# Fitting a minibinder to a GspE N-terminal domain

This site posed a problem of mixed chemistry: a helical binder had to cover hydrophobic side chains while accommodating exposed backbone and nearby charges. The target was a type II secretion system protein GspE N-terminal domain-containing protein from an Omnitrophica bacterium, possibly just one domain of it.

Target sequence: MVYSRREIISKKQLFGQILLKRGLITDEQLRDALEAQKKYGGVLGEILVKLGYLTERDVVVALIVQCGFPYIAVNKYDIDPKVLTLLSEEKAKQFNAIPLDKVGDVLSVVMANPLDIATIEEIEKITNCKVATFIATKTEIEEAIKRCYSKKE

Starting binder, 69 residues: SKEFIKNFLEQEEILLRSLGRRKGNGEKVDRFFEEMKRAYEEALESGEMSEEEIMEKFAMMVMEFLESQ

Structure prediction before any mutation:
């Protein structure tokens, strides 16, 4: 799924309200997470997981339902070395993201935080591609990075 | 929201059919998504569940299938 910057900003603003509407968190839990985000920075979904209010899976399901990001169990797939080298291992770890496939000038990237506009824009700059985002859990992405980049020669 | 679900299933199906062919399970993936699309349409037509409930159920089913592959 390829989203414009404006679309991503809109989806990011709605994410917390969607969690409330679906009963996945309470008003108090959302306020706690937003205060922590304001004070320390970070991604709202990850903060909710760190605070114990959601699991990684809960965040992924919410992003699929709310935003339509396609899911992939990325830790189970081999990635073409030509695609994998478009983003260094260091950047993949930094971004919590791994390139999956390239078709023309569109790069499919699996991200833990697909609403992270700054990271998407940096990947587009580094790769000179338009990014189409897929989602997986942070754990799945970490496992994929470890496995896939260790096989590269 | 109906448009988002349709786009999700179509885009994921295209990519996963490609990945499934490389992994050698393309027929299983094809059958899964054909069944999912049929079940999705039946759930919408029944009216027994809200669209959000249907979307959540289908997201969970897709995740369980892909995690098992």
């Amino acid at each position: 799924m390829v989203y414009s910057r404006r679309e991503i900003i809109s989806k990011k603003q709605l994410f917390g309200q969607i969690l409330l509407k679906r009963g996945l968190i309470t008003d108090e839990q959302l306020r706690d997470a937003l205060e922590a985000q304001k004070k320390y920075g970070g991604v709202l979904g990850e903060i909710l997981v760190k605070l114990g209010y959601l699991t990684e899976r809960d965040v992924v399901v919410a992003l699929i339902v709310q935003c339509g990001f396609p899911y992939i169990a990325v830790n189970k797939y081999d990635i073409d070395p030509k695609v994998l080298t478009l983003l260094s291992e260091e950047k993949a770890k930094q971004f919590n993201a791994i390139p999956l496939d390239k078709v023309g000038d569109v790069l499919s990237v699996v991200m833990a935080n697909p609403l992270d506009i700054a990271t998407i824009e940096e990947i587009e700059k580094i790769t000179n591609c338009k990014v189409a985002t897929f989602i997986a859990t942070k754990t799945e992405i970490e496992e994929a990075i470890k496995r896939c980049y260790s096989k590269k020669e | 929201s109906k448009e988002f679900i349709k786009n999700f299933l179509e885009q994921e199906e295209i990519l996963l059919r490609s990945l499934g062919r490389r992994k050698g399970n393309g027929e299983k993936v094809d059958r899964f998504f054909e069944e999912m699309k049929r079940a999705y349409e039946e759930a919408l037509e029944s009216g027994e569940m809200s669209e959000e409930e249907i979307m959540e159920k289908f997201a969970m089913m897709v995740m369980e299938f892909l995690e098992s592959q």

All structures and binding effects here were computed rather than measured, and could be mistaken.

The binder's first helix lay across target Pro70, Tyr71, Ile72, Leu100 and Phe134. Its third helix covered target Ile64, Val65 and Tyr71, with salt bridges to target Arg22 and Arg57. Each step substituted residues in the running best, initially the starting binder.

## 1. p.Glu67Arg

Binder Glu67, in the third helix, formed a salt bridge with target Arg57 and a backbone hydrogen bond to Lys76, but lay near the like-charged Glu140. The variant was predicted to lower affinity and was dropped. It could not be placed reliably on the target, so losing the attraction to Arg57 was only a possible cause.

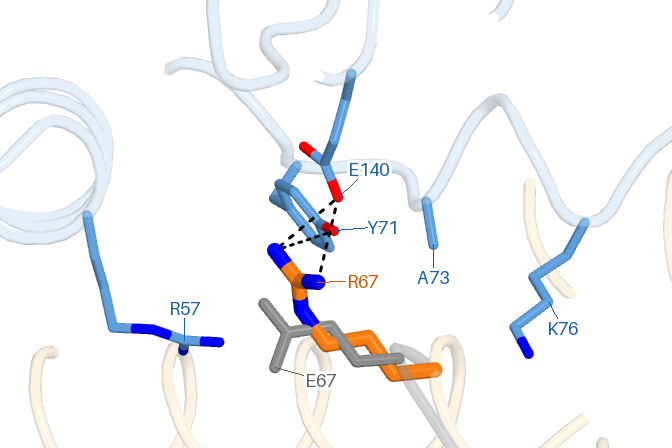
Binder p.Glu67Arg near target Arg57, Lys76 and Glu140, with the old side chain gray, the new one orange and target residues blue. Each close-up shows one of several predicted models, with close polar atoms joined by dashes; the text counts only contacts that most of the models share.

## 2. p.Lys23Arg

Binder Lys23, in the first helix, hydrogen-bonded to the backbone of target Lys76. The variant was predicted to outperform the starting binder and became the running best. Arg23 only grazed Lys76, which did not explain the gain. Elsewhere, binder Gln11, Glu52 and Met55 picked up packing on target Pro70, Val65 and Ile64 respectively, while binder Leu19 and Met63 lost some, suggesting a small reseating.

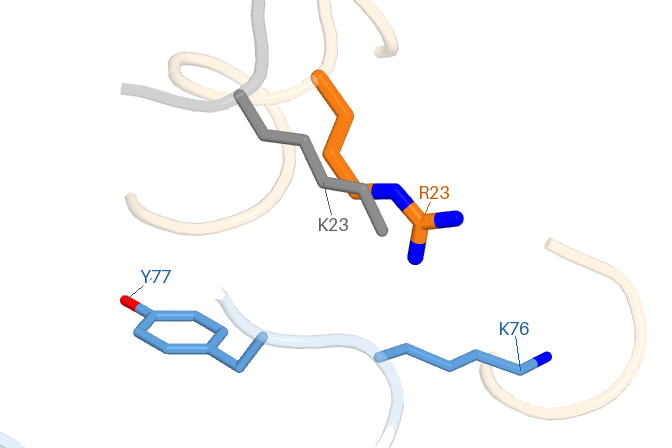
Binder p.Lys23Arg beside target Lys76 and Tyr77.

## 3. p.Gln11Trp

Binder Gln11, in the first helix, rested on target Pro70. Tryptophan greatly weakened predicted affinity and was discarded. No dependable bound arrangement emerged; the large, rigid ring may not have fitted where a flexible amide had.

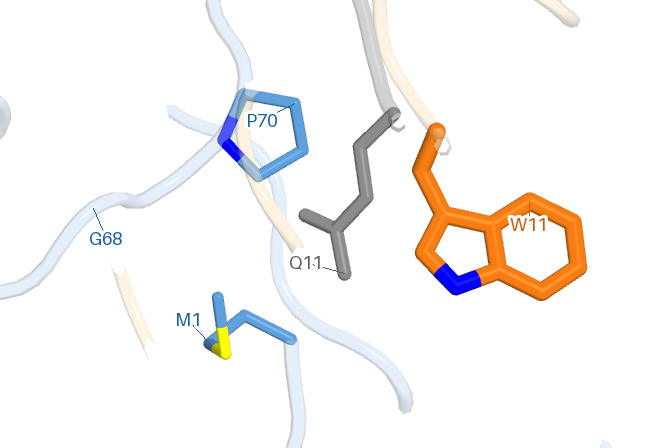
Binder p.Gln11Trp, overlaid on the earlier design's pose, near target Met1, Gly68 and Pro70.

## 4. p.Glu67Arg

This substitution was tried again, now alongside Arg23, with binder Glu67 still bonded to target Arg57 and Lys76. It was again classed as lowering predicted affinity and was left out. The binding mode remained uncertain, though a positive charge facing Arg57 may have been costly in this background.

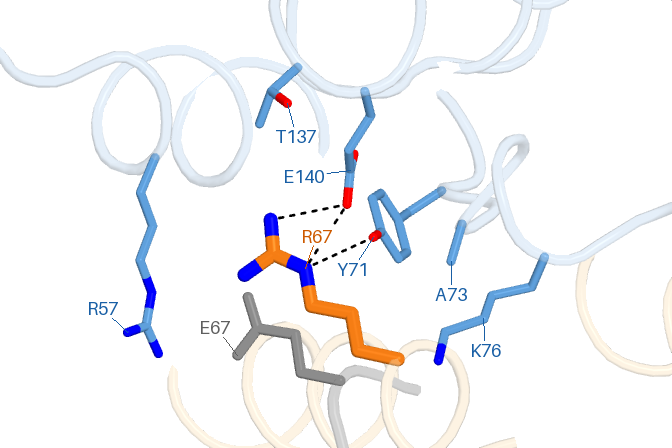
Binder p.Glu67Arg among target Arg57, Tyr71, Lys76 and Glu140.

## 5. p.Leu19Ile

Binder Leu19, in the first helix, packed against target Tyr77. The variant performed about on par with the running best in the prediction and was not adopted. Ile19 kept Tyr77 and added target Ile72, while binder Arg22 left Tyr77 for a salt bridge with target Asp101. Either aliphatic isomer apparently suited this hydrophobic patch.

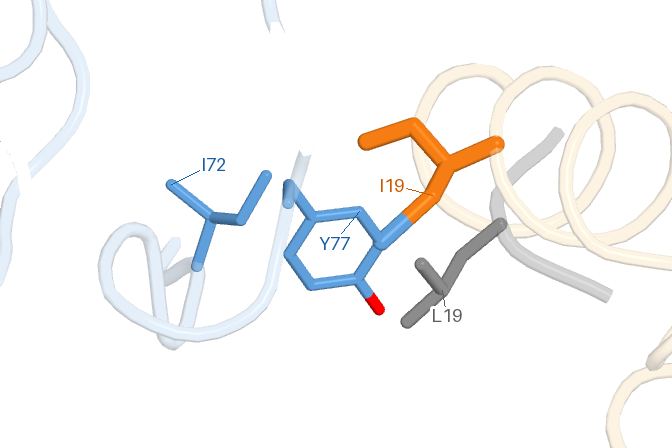
Binder p.Leu19Ile with target Ile72 and Tyr77.

## 6. p.Gln11Tyr

Tyrosine replaced binder Gln11 at its contact with target Pro70. This sharply weakened computed affinity, and glutamine stayed. As with tryptophan, the model found no convincing placement. Together the variants suggested that this position tolerated aromatic bulk poorly.

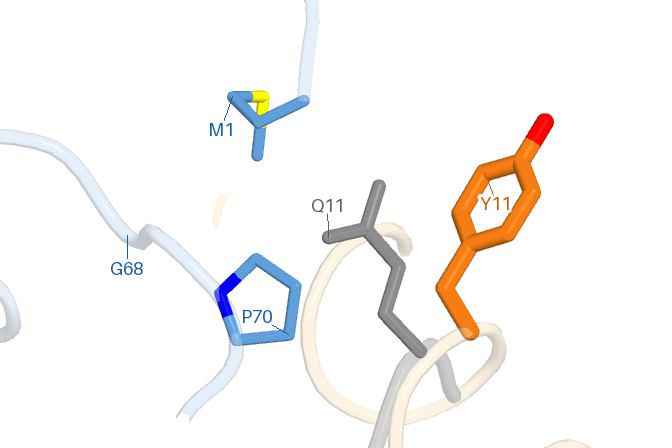
Binder p.Gln11Tyr, superimposed on the earlier design's pose, near target Met1, Gly68 and Pro70.

## 7. p.Glu12Asn

Binder Glu12, in the first helix, lay against target Pro70 and Tyr71 and hydrogen-bonded to the Tyr71 backbone. The variant was predicted to be affinity-lowering and was set aside. Asn12 retained the hydrogen bond and Pro70 but lost the packing on Tyr71. Glutamate's extra reach or charge may have mattered, although neighboring contacts also shifted.

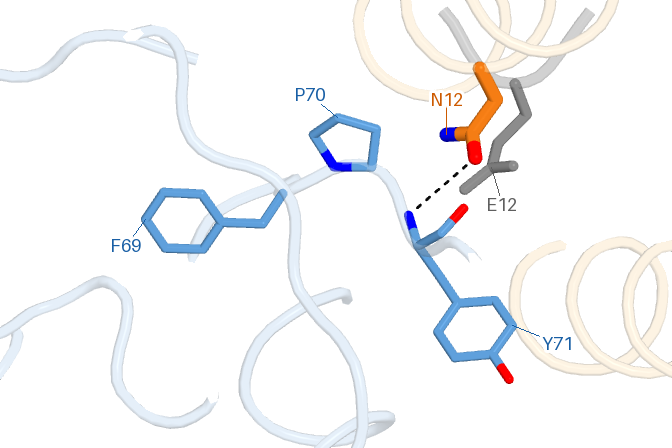
Binder p.Glu12Asn against target Phe69, Pro70 and Tyr71.

## 8. p.Met60Asn

Binder Met60, in the third helix, made only glancing contact with target Val61. The variant was expected to bind better than the running best and replaced it. Asn60 hydrogen-bonded to target Arg57. An underused hydrophobic side chain had become a polar partner for the guanidinium group, which probably explained the gain.

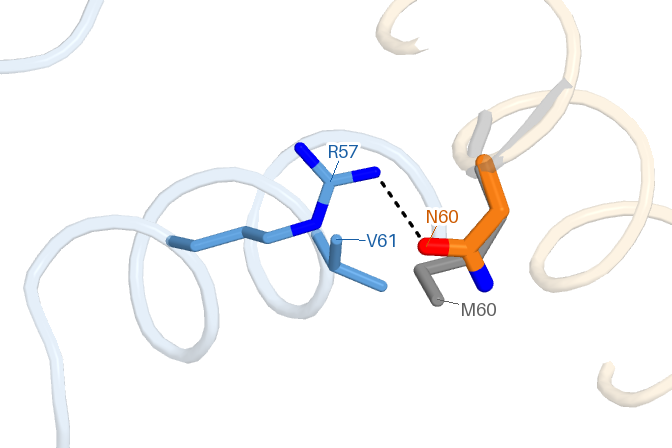
Binder p.Met60Asn near target Arg57 and Val61.

## 9. p.Met55Lys

Binder Met55, in the third helix, covered target Ile64 and Val65. Lysine weakened modelled affinity and was not kept. It held Val65 but lost Ile64, and binder Phe4 moved from target Cys67 and Gly68 onto Ile64. A charged tip likely suited this nonpolar surface less well than methionine's thioether.

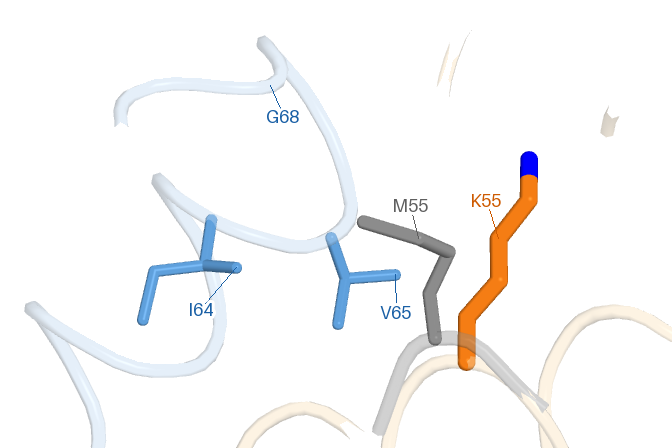
Binder p.Met55Lys facing target Ile64, Val65 and Gly68.

## 10. p.Leu66Gln

Binder Leu66, in the third helix, packed on target Tyr71 and made a backbone hydrogen bond to Lys76. The variant was predicted to be strongly affinity-enhancing and became the running best. Gln66 lay against target Tyr71 and Ile72 and hydrogen-bonded to the backbone of Tyr71 and Ala73. Its amide, both donor and acceptor, probably satisfied main-chain groups that leucine could only cover.

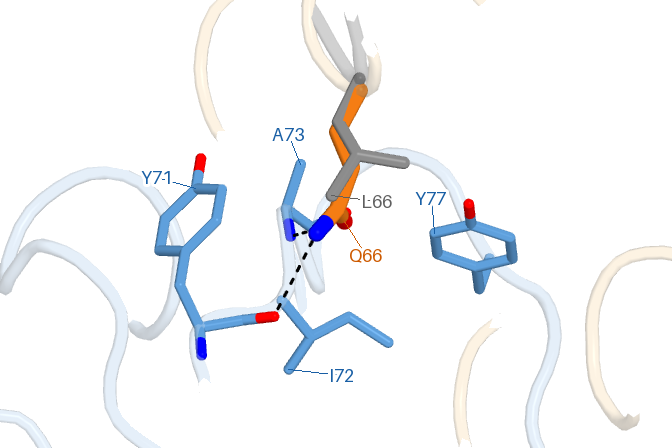
Binder p.Leu66Gln alongside target Tyr71, Ile72 and Ala73.

## 11. p.Leu15Tyr and p.Glu56Asp

Binder Leu15, in the first helix, touched target Ile72 and Phe134, while binder Glu56, in the third, paired with target Arg22. The double variant performed far worse than the running best in the prediction, and both substitutions were dropped.

Asp56 kept the salt bridge, and Tyr15 extended its contacts to target Leu100 and Asp101. However, binder Phe4 lost target Cys67 and Gly68, and binder Gln11 lost a hydrogen bond to the target Met1 backbone. The larger ring may have displaced the first helix, but neither substitution was tested alone.

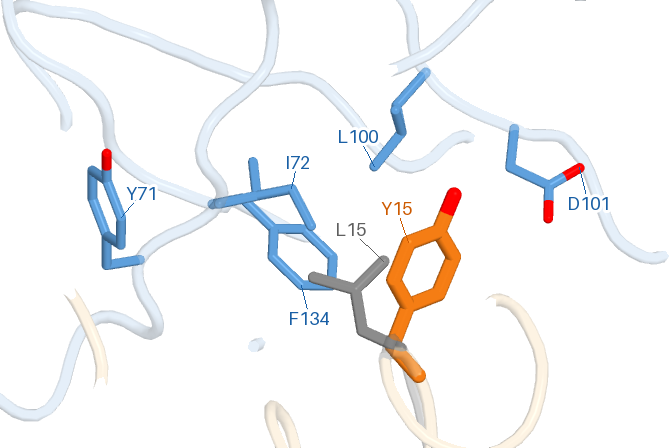
Binder p.Leu15Tyr among target Ile72, Leu100, Asp101 and Phe134.

## 12. p.Met55Val

Valine replaced binder Met55 over target Ile64 and Val65. Predicted affinity fell steeply, and methionine was retained. Val55 still touched both residues, and only binder Gln11's bond to target Met1 was lost, so the contacts hardly explained so large a drop. Valine is short and favors helices less; with lysine, it suggested a need for both length and nonpolar character.

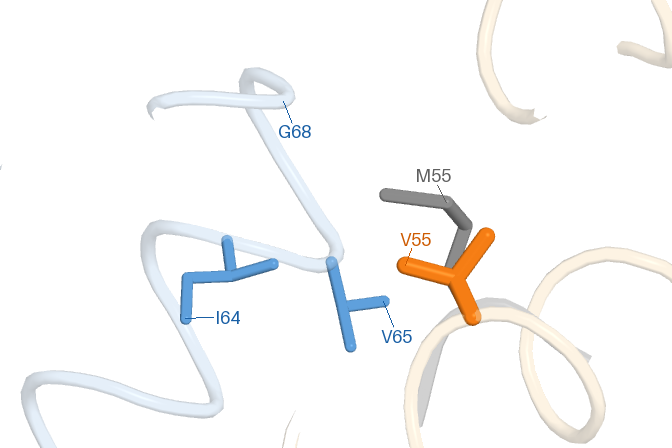
Binder p.Met55Val facing target Ile64, Val65 and Gly68.

## 13. p.Arg22Gln and p.Glu56Leu

Binder Arg22, in the first helix, formed a salt bridge with target Asp101, and binder Glu56 formed one with the target's own Arg22. The pair was predicted to roughly preserve affinity and was not carried forward. Binder Gln22 settled on target Tyr77, and binder Leu56 on target Val65. Either the new packing offset the lost salt bridges, or those bridges had contributed little.

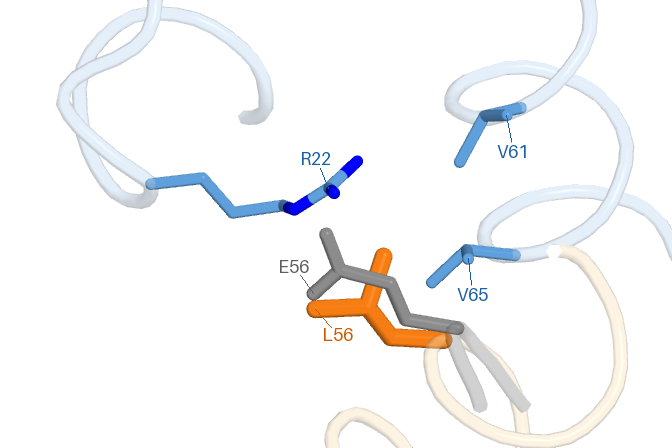
Binder p.Glu56Leu near target Arg22, Val61 and Val65.

## 14. p.Leu15Ala and p.Glu64Asp

Binder Leu15 packed against target Ile72 and Phe134, while binder Glu64, in the third helix, scarcely reached target Arg57. The variant was predicted to perform better than the running best, and both substitutions were carried forward.

Ala15 kept only Phe134, Asp64 formed a salt bridge with Arg57, and binder Gln66 gained packing on target Ala73. The new charge pair, a closer fit around alanine, or both could have helped; their effects were not separated.

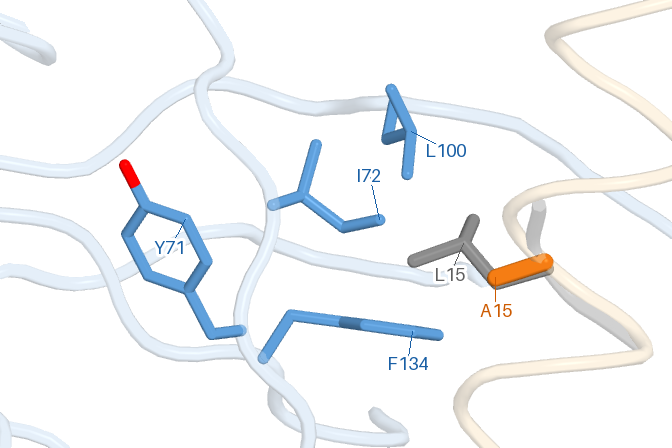
Binder p.Leu15Ala near target Ile72, Leu100 and Phe134.

## 15. p.Glu56Phe

Binder Glu56 still held its salt bridge to target Arg22. Phenylalanine left computed affinity about as it was, and glutamate stayed. Phe56 lay against target Arg22, Val61 and Val65. As leucine had hinted, packing could apparently stand in for charge pairing here.

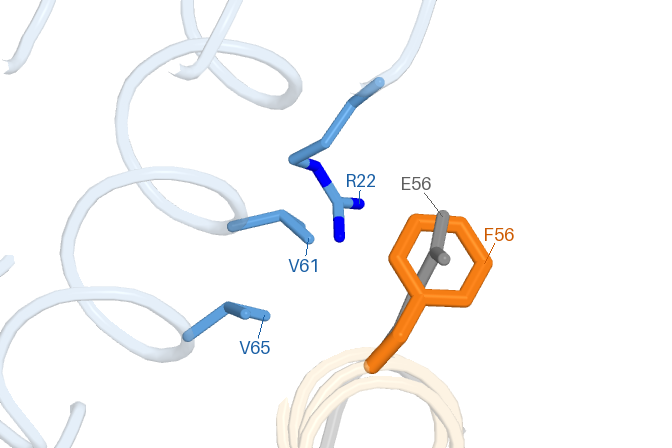
Binder p.Glu56Phe with target Arg22, Val61 and Val65.

## 16. p.Glu67Arg

Binder Glu67 again sat between target Arg57 and Glu140, with its backbone bond to Lys76, but the binder had since gained Ala15, Asn60, Asp64 and Gln66. This time the variant was predicted to be roughly affinity-preserving; it was not adopted.

Arg67 kept the Lys76 bond, hydrogen-bonded to target Tyr71 and paired with Glu140, while lying near the like-charged Arg57. With binder Asn60 and Asp64 now engaging Arg57, Glu67 may have become more dispensable than in the earlier attempts.

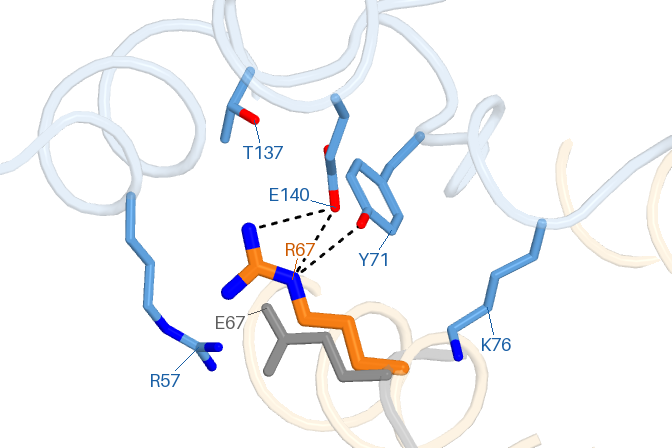
Binder p.Glu67Arg among target Arg57, Tyr71, Lys76 and Glu140.

## 17. p.Ile5Val and p.Glu52Asp

Binder Ile5, in the first helix, had no persistent target contact. Binder Glu52, in the third, touched target Val65 and both packed and paired with target Arg22. The variant was expected to perform on par with the running best, which remained unchanged. Val5 likewise made no lasting contact, and Asp52 kept only Val65. The lost salt bridge seemed to matter little, perhaps because binder Glu56 could also serve target Arg22.

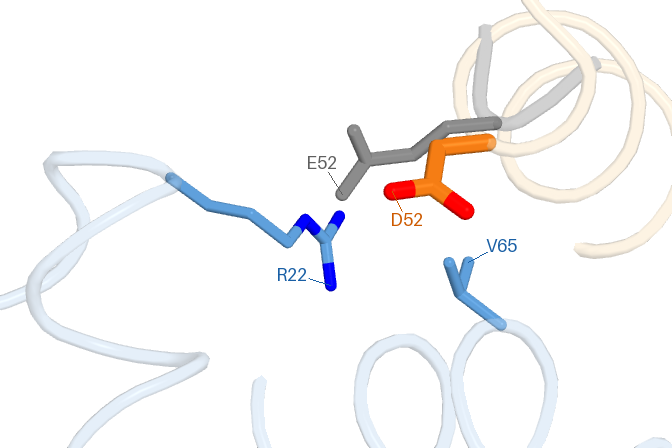
Binder p.Glu52Asp beside target Arg22 and Val65.

## The resulting design

The best design came from step 14 and carried p.Leu15Ala, p.Lys23Arg, p.Met60Asn, p.Glu64Asp and p.Leu66Gln. It was predicted to bind far better than the starting binder, with a confidently modelled interface.

Final sequence: SKEFIKNFLEQEEIALRSLGRRRGNGEKVDRFFEEMKRAYEEALESGEMSEEEIMEKFANMVMDFQESQ

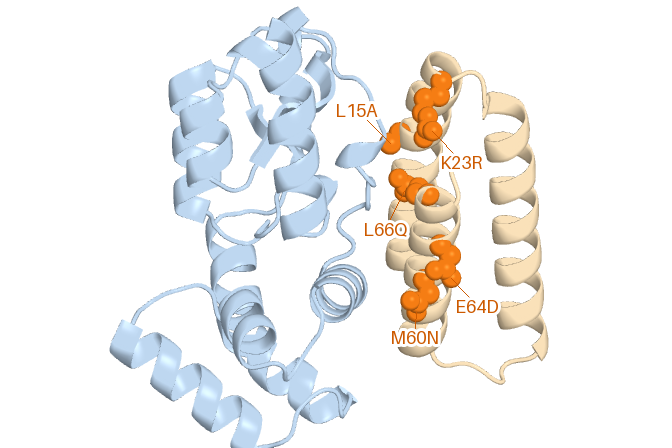
The final complex, with the target pale blue, the binder pale orange and side chains differing from the start as orange spheres.

## What the predictions favored

The predictions favored a binder that both covered and hydrogen-bonded to the target loop from Pro70 to Ala73. Glutamine at binder position 66 gave the largest gain, and glutamate at 12 was preferred to asparagine. Target Arg57 was best served by polar or acidic partners: binder Asn60 and possibly Asp64, which arrived together with Ala15.

The hydrophobic surface called for long, uncharged Met55 over target Ile64 and Val65, and leucine or isoleucine at binder 19 near Tyr77. Binder Phe4, Phe8, Leu16 and Met63 supplied further packing but were never varied. Arginine was favored over lysine at binder 23, where it finally rested on target Tyr77. The salt bridges to target Arg22 appeared individually replaceable.

The predictions argued against aromatics at binder 11, lysine or valine at 55, and Tyr15 combined with Asp56. Arginine at binder 67 was never an advantage, and was tolerated only in the later background, where target Arg57 had other polar partners.